Student: The target is a pyridoxamine 5'-phosphate oxidase N-terminal domain-containing protein from Actinomycetes: MTATPDAADRTPTDSHPTAPDPTDPGRAAAGPRTAAQRRADTEHRLTHDVDAWVATVDDAATPRLTVLSFLWDGSTLLLSTASASPAGRNLATNATVQVGIGRTRDVVLVGGTVEVVDRDTLSAQEGDAFAVKTGFDPRTIRSAYAYYRVRPVTVQAWREEDELAGRWLMRDGVWLA

The starting design is a 72-residue minibinder: EFSEEDEAAFDQILEEMDDADLRRIARKGGEAAKAALEEFLRENFPDLSDQIIEAFVEDFLDAHDLARILRA

Here is the predicted structure of the unmutated complex.
């Protein structure tokens, strides 16, 4: 029997005005975003941000964290790196990935699974879209590069502690907002 | 055009470097990017010949030709 975690105990309807936090002078003026705003902001960031932190793991459970450029197609993130690189080697043997976009106080976190896509089988349209967005065309490099398609399973988006409630935008591969 | 030795050296570079660092230098463009990338690689791979480093840099920079990519 597993204990069900309590829902966030903020059941409510009752808001307390909170004094400004004097230790965070850069805090945005508005309170927490609605779920719809967070979903739209997340889609915007996936569309326009070029680079993300990507965590991969080898067979010995050793993590690697590196920066890769990506393309968002509305459903998946497409990455590319050299097959010989540590991230490329990890993704060839362990198809689990975590992706971080933005800053630690304004973040999108994506957990997902990875399919390796040979650059010779990627469609011309998607290869061109990747190159235009990222400024980099791995199809032209002599050394072996592959594409790595991330299918999201979880997505979180939040800025501050007042956005910890409702931070999950996707669970089990299903958008919640 | 590239020998087996050249390809092994290119893989050595790519095994050791974070892709984002090389790409950040490459996105500067032009002769400044070429010179900076060659110098960076010479510092990090002193056992590789200048010829190998220059060949890698030309191949890598061709993939980052932003003027050509964005012209479409």
């Amino acid at each position: 029997m597993t204990a069900t975690p309590d829902a966030a105990d903020r059941t409510p309807t009752d808001s307390h005005p909170t004094a400004p936090d004097p230790t965070d002078p850069g805090r945005a003026a508005a309170g927490p975003r609605t779920a719809a705003q967070r979903r739209a902001d997340t889609e915007h960031r996936l569309t326009h941000d070029v680079d993300a932190w990507v965590a991969t793991v080898d067979d010995a459970a050793t993590p690697r964290l590196t920066v890769l450029s990506f393309l968002w197609d509305g459903s998946t993130l497409l990455l590319s790196t050299a097959s010989a690189s540590p991230a490329g080697r990890n993704l060839a043997t362990n198809a689990t990935v975590q992706v971080g976009i933005g800053r630690t106080r304004d973040v999108v976190l994506v957990g997902g699974t990875v399919e390796v896509v040979d650059r010779d089988t990627l469609s011309a349209q998607e290869g061109d879209a990747f190159a235009v967005k990222t400024g980099f065309d791995p199809r032209t490099i002599r050394s072996a590069y592959a594409y790595y398609r991330v299918r999201p399973v979880t997505v979180q988006a939040w800025r501050e502690e007042d956005e910890l409630a409702g931070r999950w935008l996707m669970r089990d591969g299903v958008w919640l907002a | 055009e590239f020998s087996e030795e050249d390809e092994a050296a290119f893989d050595q570079i790519l095994e050791e470097m974070d892709d984002a660092d090389l790409r950040r230098i490459a996105r500067k463009g032009g002769e400044a990017a070429k010179a900076a990338l060659e110098e960076f690689l010479r510092e990090n791979f002193p056992d590789l010949s200048d010829q190998i480093i220059e060949a890698f840099v030309e191949d890598f920079l061709d993939a980052h030709d932003l003027a050509r990519i964005l012209r479409a």

How does it sit?

Tutor: All structures and changes in binding here are computed, not measured. Binder helix 1 lies against target A82 and A84. In helix 2, R23 hydrogen-bonds to target S69 and the T134 backbone. Helix 4 follows the target from G135 to R142, where binder D59 and A63 make hydrogen bonds to the backbone.

Student: Is a gain, a loss or no change predicted from the binder mutations R23Y, A63K and I69V?

Tutor: A large predicted loss, with no reliable pose. The mutations alter R23, A63 beside target F136, and I69 against target A131, V132 and G135, so none can be blamed alone.

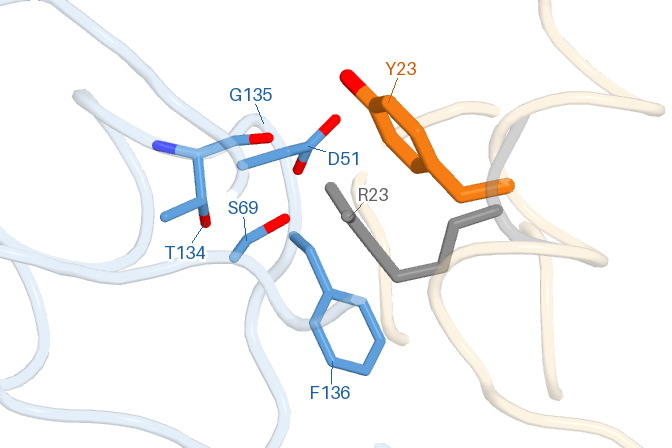
R23Y overlaid on the earlier pose near target S69, T134 and F136, with the old side chain gray, the new orange and target residues blue. Dashes in these pictures mark polar contacts in a single prediction; the description keeps to bonds found in a majority of the models.

Student: What does A63N do to binding?

Tutor: Predicted binding becomes far weaker, again without a dependable pose. A63 rests on target F136 and shares a backbone hydrogen bond with D137. Such a close approach probably leaves little room beyond a methyl group.

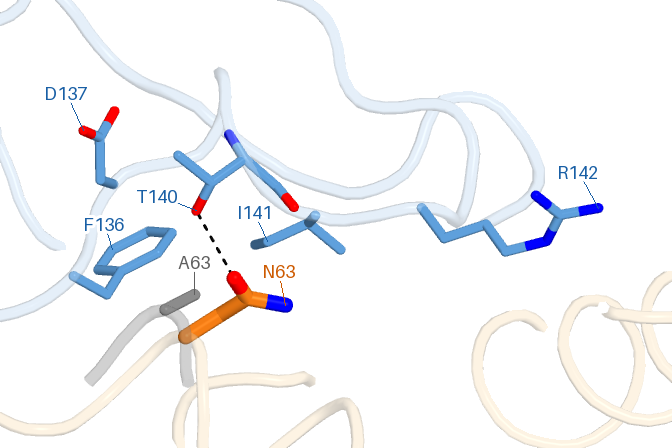
A63N near target F136, D137 and I141.

Student: Does L70F give better affinity than the best design so far?

Tutor: No, predicted affinity is about equal. Phenylalanine reaches target V132 where leucine has no consistent partner, but an extra contact need not help. The starting design stays.

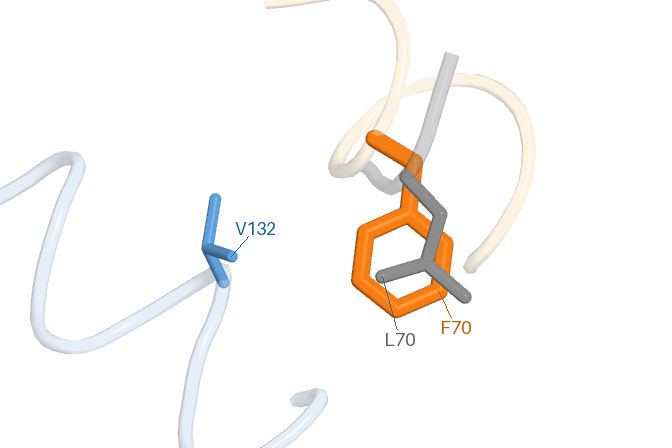
L70F beside target V132.

Student: Gain, loss or no change from E15Q, R23F, D62S and L66M?

Tutor: A predicted loss. Binder F23 still meets target F136 but cannot make arginine's hydrogen bonds, a possible cost. However, binder position 66 also shifts from target G135 to T140, so the cause is uncertain.

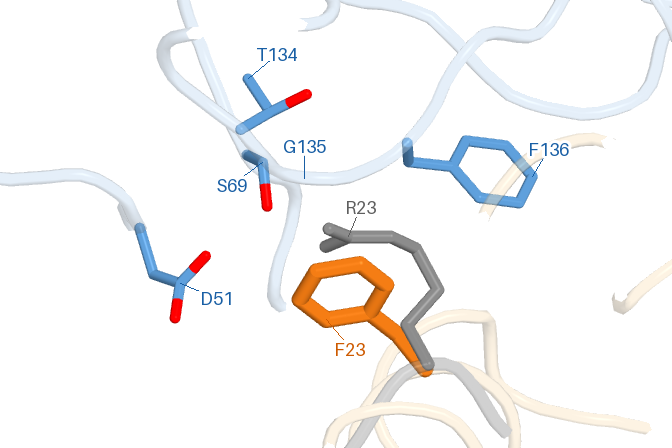
R23F near target S69, T134 and F136.

Student: How does F60Y affect binding?

Tutor: Modelled binding becomes stronger, making this candidate the best design so far. The ring keeps target I141 and adds F136, while binder L14 gains target Y145 and binder D19 gains target L68. No new hydrogen bond appears, which suggests better packing.

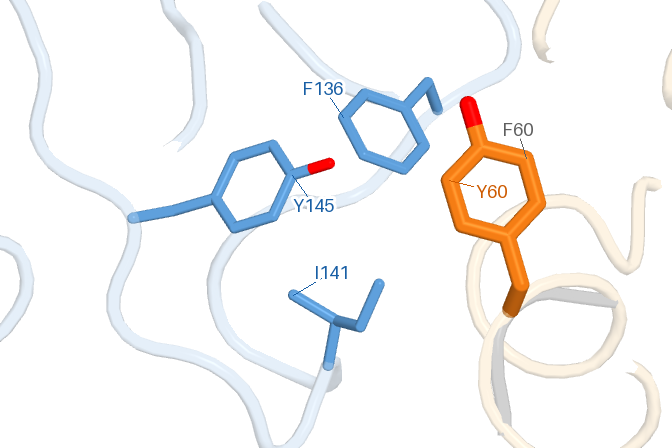
F60Y among target F136, I141 and Y145.

Student: Does D59N improve affinity over that design?

Tutor: No, predicted affinity is far poorer, and the binder's placement becomes uncertain. D59 lies against target I141 and R142, hydrogen-bonding to the latter's backbone. Asparagine is similar in size, so the carboxylate, a good acceptor for backbone NH groups, probably matters.

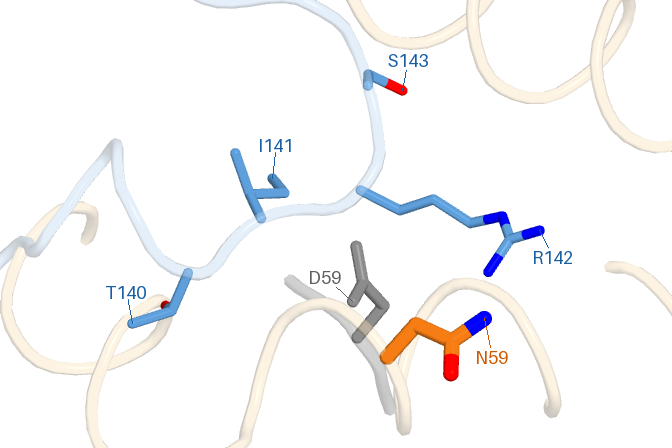
D59N overlaid on the earlier pose near target I141, R142 and S143.

Student: Do E1G, A20F and L66A bring a gain, a loss or neither?

Tutor: A predicted gain, and all three carry forward. Binder F20 keeps alanine's contact with target V67 and extends to D51, plausibly filling spare space. Binder position 66 moves from target G135 to D137, and position 1 stays free, though binder Y60 loses target I141. No mutation is tested alone.

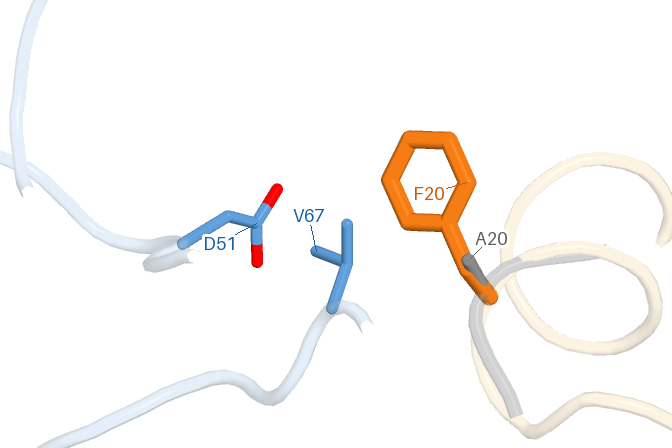
A20F beside target D51 and V67.

Student: What follows for binding from D59T with A63N?

Tutor: It is predicted to be far weaker, with no trustworthy pose. Both original residues hydrogen-bond to the target's backbone. A63N is already damaging alone, so this says little about threonine.

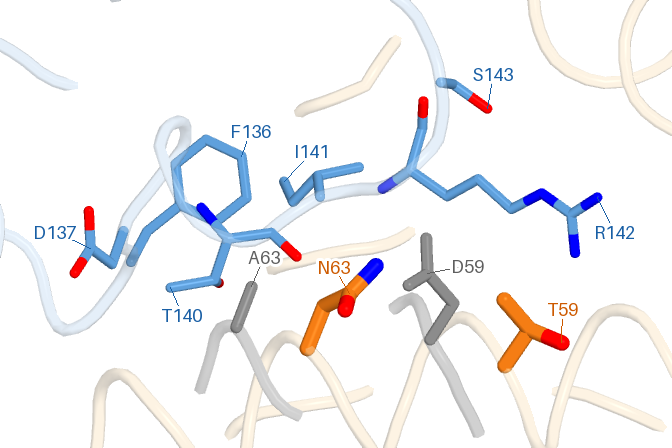
A63N and D59T near target F136, D137 and R142.

Student: Do Q12R, L14Y, D19I and R23H give better affinity?

Tutor: Yes, better predicted affinity, and all four are kept. Binder Y14 retains leucine's contacts with target A82 and Y145, adds S143 and hydrogen-bonds to Y145. That may offset the hydrogen bonds surrendered by binder D19, to target T81, and by binder R23. Binder R12 has no regular partner.

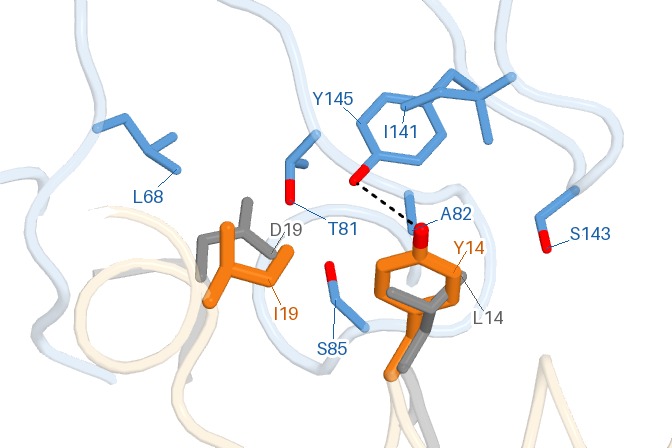
L14Y and D19I near target T81, A82, S143 and Y145.

Student: Gain, loss or no change from H23Y and D62G?

Tutor: A computed gain, so both join the best design so far. Unlike histidine, Y23 hydrogen-bonds to the backbone of target T134, and binder Y60 regains target I141. Binder position 62 only grazes target T140 before and after, although contacts alone cannot assign the credit.

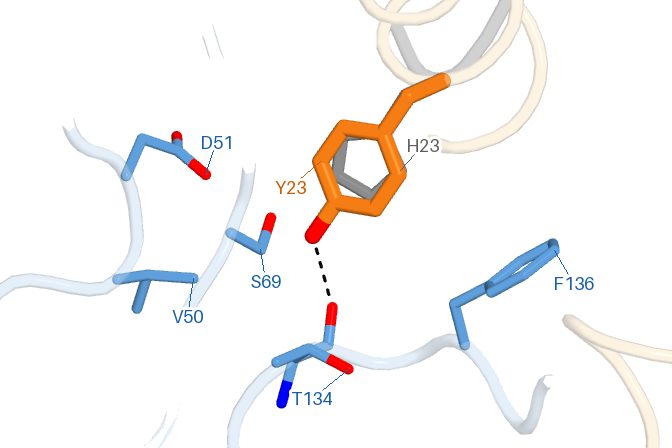
H23Y near target S69, T134 and F136.

Student: What consequence do Y14L and R71Q have for binding?

Tutor: Predicted binding becomes weaker. Leucine keeps target A82 but gives up S143 and Y145, including the hydrogen bond. Glutamine still bonds to the backbone of target V132, but no longer to K133. Either mutation could be responsible, though the result fits a useful role for Y14.

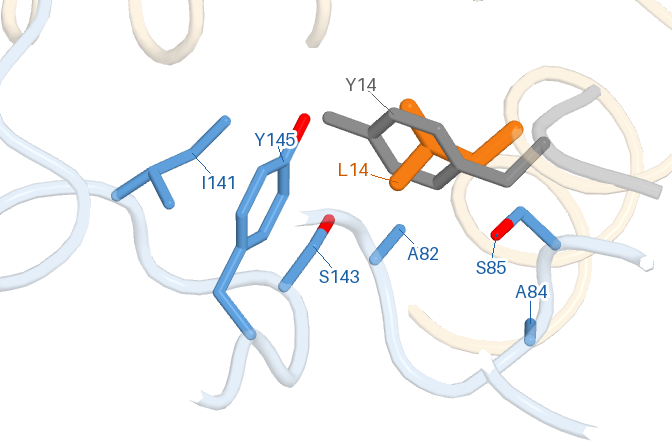
Y14L near target A82, S143 and Y145.

Student: Does Y23H alone give better affinity than the best design so far?

Tutor: No, modelled affinity is about equal, although the hydrogen bond to target T134 goes and binder Y60 loses target I141. This suggests that D62G contributes to the earlier gain, in a way the contacts don't explain. Y23 stays.

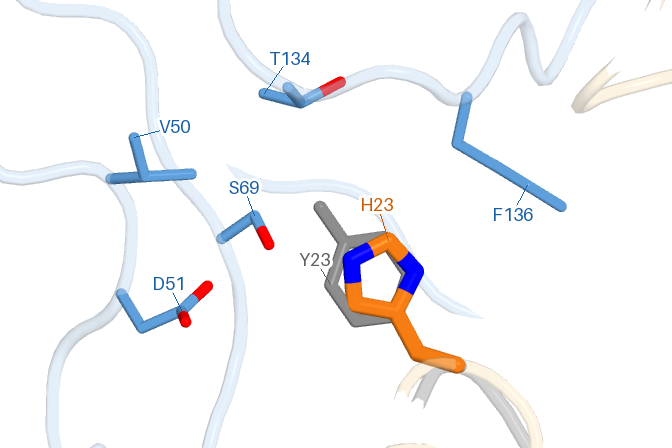
Y23H near target S69, T134 and F136.

Student: Gain, loss or no change from G1D, D18E and A67M?

Tutor: A predicted loss. Binder A67 nestles against target A131, G135 and F136, whereas methionine holds none of them, perhaps being too long to fit. Binder D59 and H64 also lose hydrogen bonds. Binder E18 adds a salt bridge to target R64, and position 1 remains marginal. A67M is the likeliest cause, but it is not isolated.

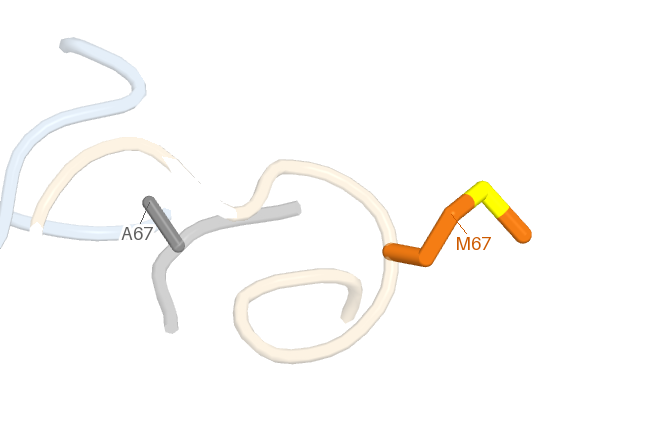
A67M, with the old binder overlaid on the new pose and no target residue close enough to draw.

Student: What do F10T, Y14T and E15W do to binding?

Tutor: Computed binding becomes far weaker. Binder T14, like leucine, holds target A82 without reaching Y145. Tryptophan forfeits the salt bridge from binder E15 to target R89 and the contact with A84, while binder position 10 has little contact to lose. Together these changes probably loosen helix 1.

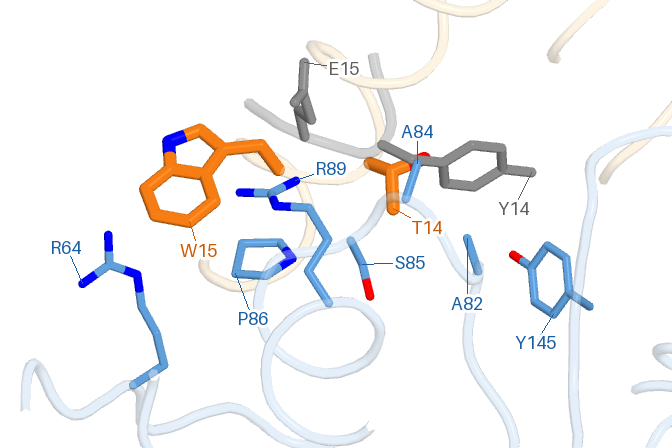
Y14T and E15W near target A82, A84, R89 and Y145.

Student: Do G1Q and A63Q improve affinity?

Tutor: No, expected affinity is far poorer, and no convincing pose emerges. Binder G1 only brushes target R142, whereas A63 is tucked against target F136 and I141. Every candidate with lysine, asparagine or glutamine at 63 fares similarly, suggesting that larger polar side chains do not fit.

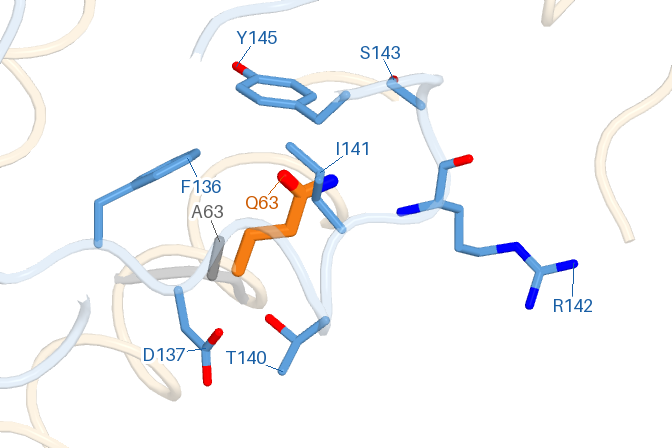
A63Q overlaid on the earlier pose near target F136, D137 and I141.

Student: Is there a gain, a loss or no change from F10M, F20N, Y60E and R71M?

Tutor: A large predicted loss. Binder N20 keeps target V67 but loses D51. Binder E60 merely skims target F136 and I141, hydrophobic residues that presumably suit a ring better than a charge. Binder M71 still touches target V132 but makes none of arginine's hydrogen bonds. Position 10 stays peripheral, and the blame cannot be apportioned.

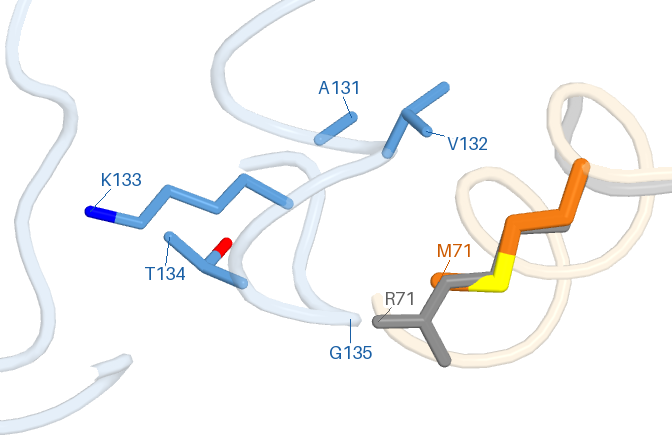
R71M near target V132 and K133.

Student: Which design is best overall?

Tutor: The candidate that adds H23Y and D62G, which is predicted to bind far better than the start. Relative to the start, it carries E1G, Q12R, L14Y, D19I, A20F, R23Y, F60Y, D62G and L66A.

Its sequence is: GFSEEDEAAFDRIYEEMDIFDLYRIARKGGEAAKAALEEFLRENFPDLSDQIIEAFVEDYLGAHDAARILRA

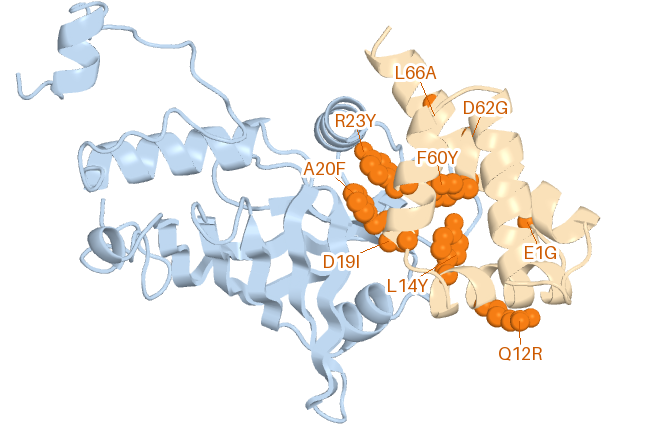
The whole final complex, with the target pale blue, the binder pale orange and side chains that differ from the start as orange spheres.

Student: What does this target want from a binder?

Tutor: The predictions favor a helix lying close along target G135 to S143, with aspartate at binder position 59 to bond to the backbone, tyrosine at 60 against target F136 and I141, and a small alanine at 63. Single mutations support all three.

With less certainty, since the mutations come in groups, they favor binder Y14 against target Y145, binder E15 paired with target R89, and an aromatic ring at binder position 20 over target V67. They also favor a small residue at binder position 67, and arginine at 71 to bond to the backbone of target V132 and K133. Binder position 23 accepts tyrosine or histidine, and 70 accepts leucine or phenylalanine.

The predictions argue most clearly against larger polar residues at 63 and against neutralizing D59. More tentatively, they disfavor bulk at 67 and removing the rings at 14, 20 and 60.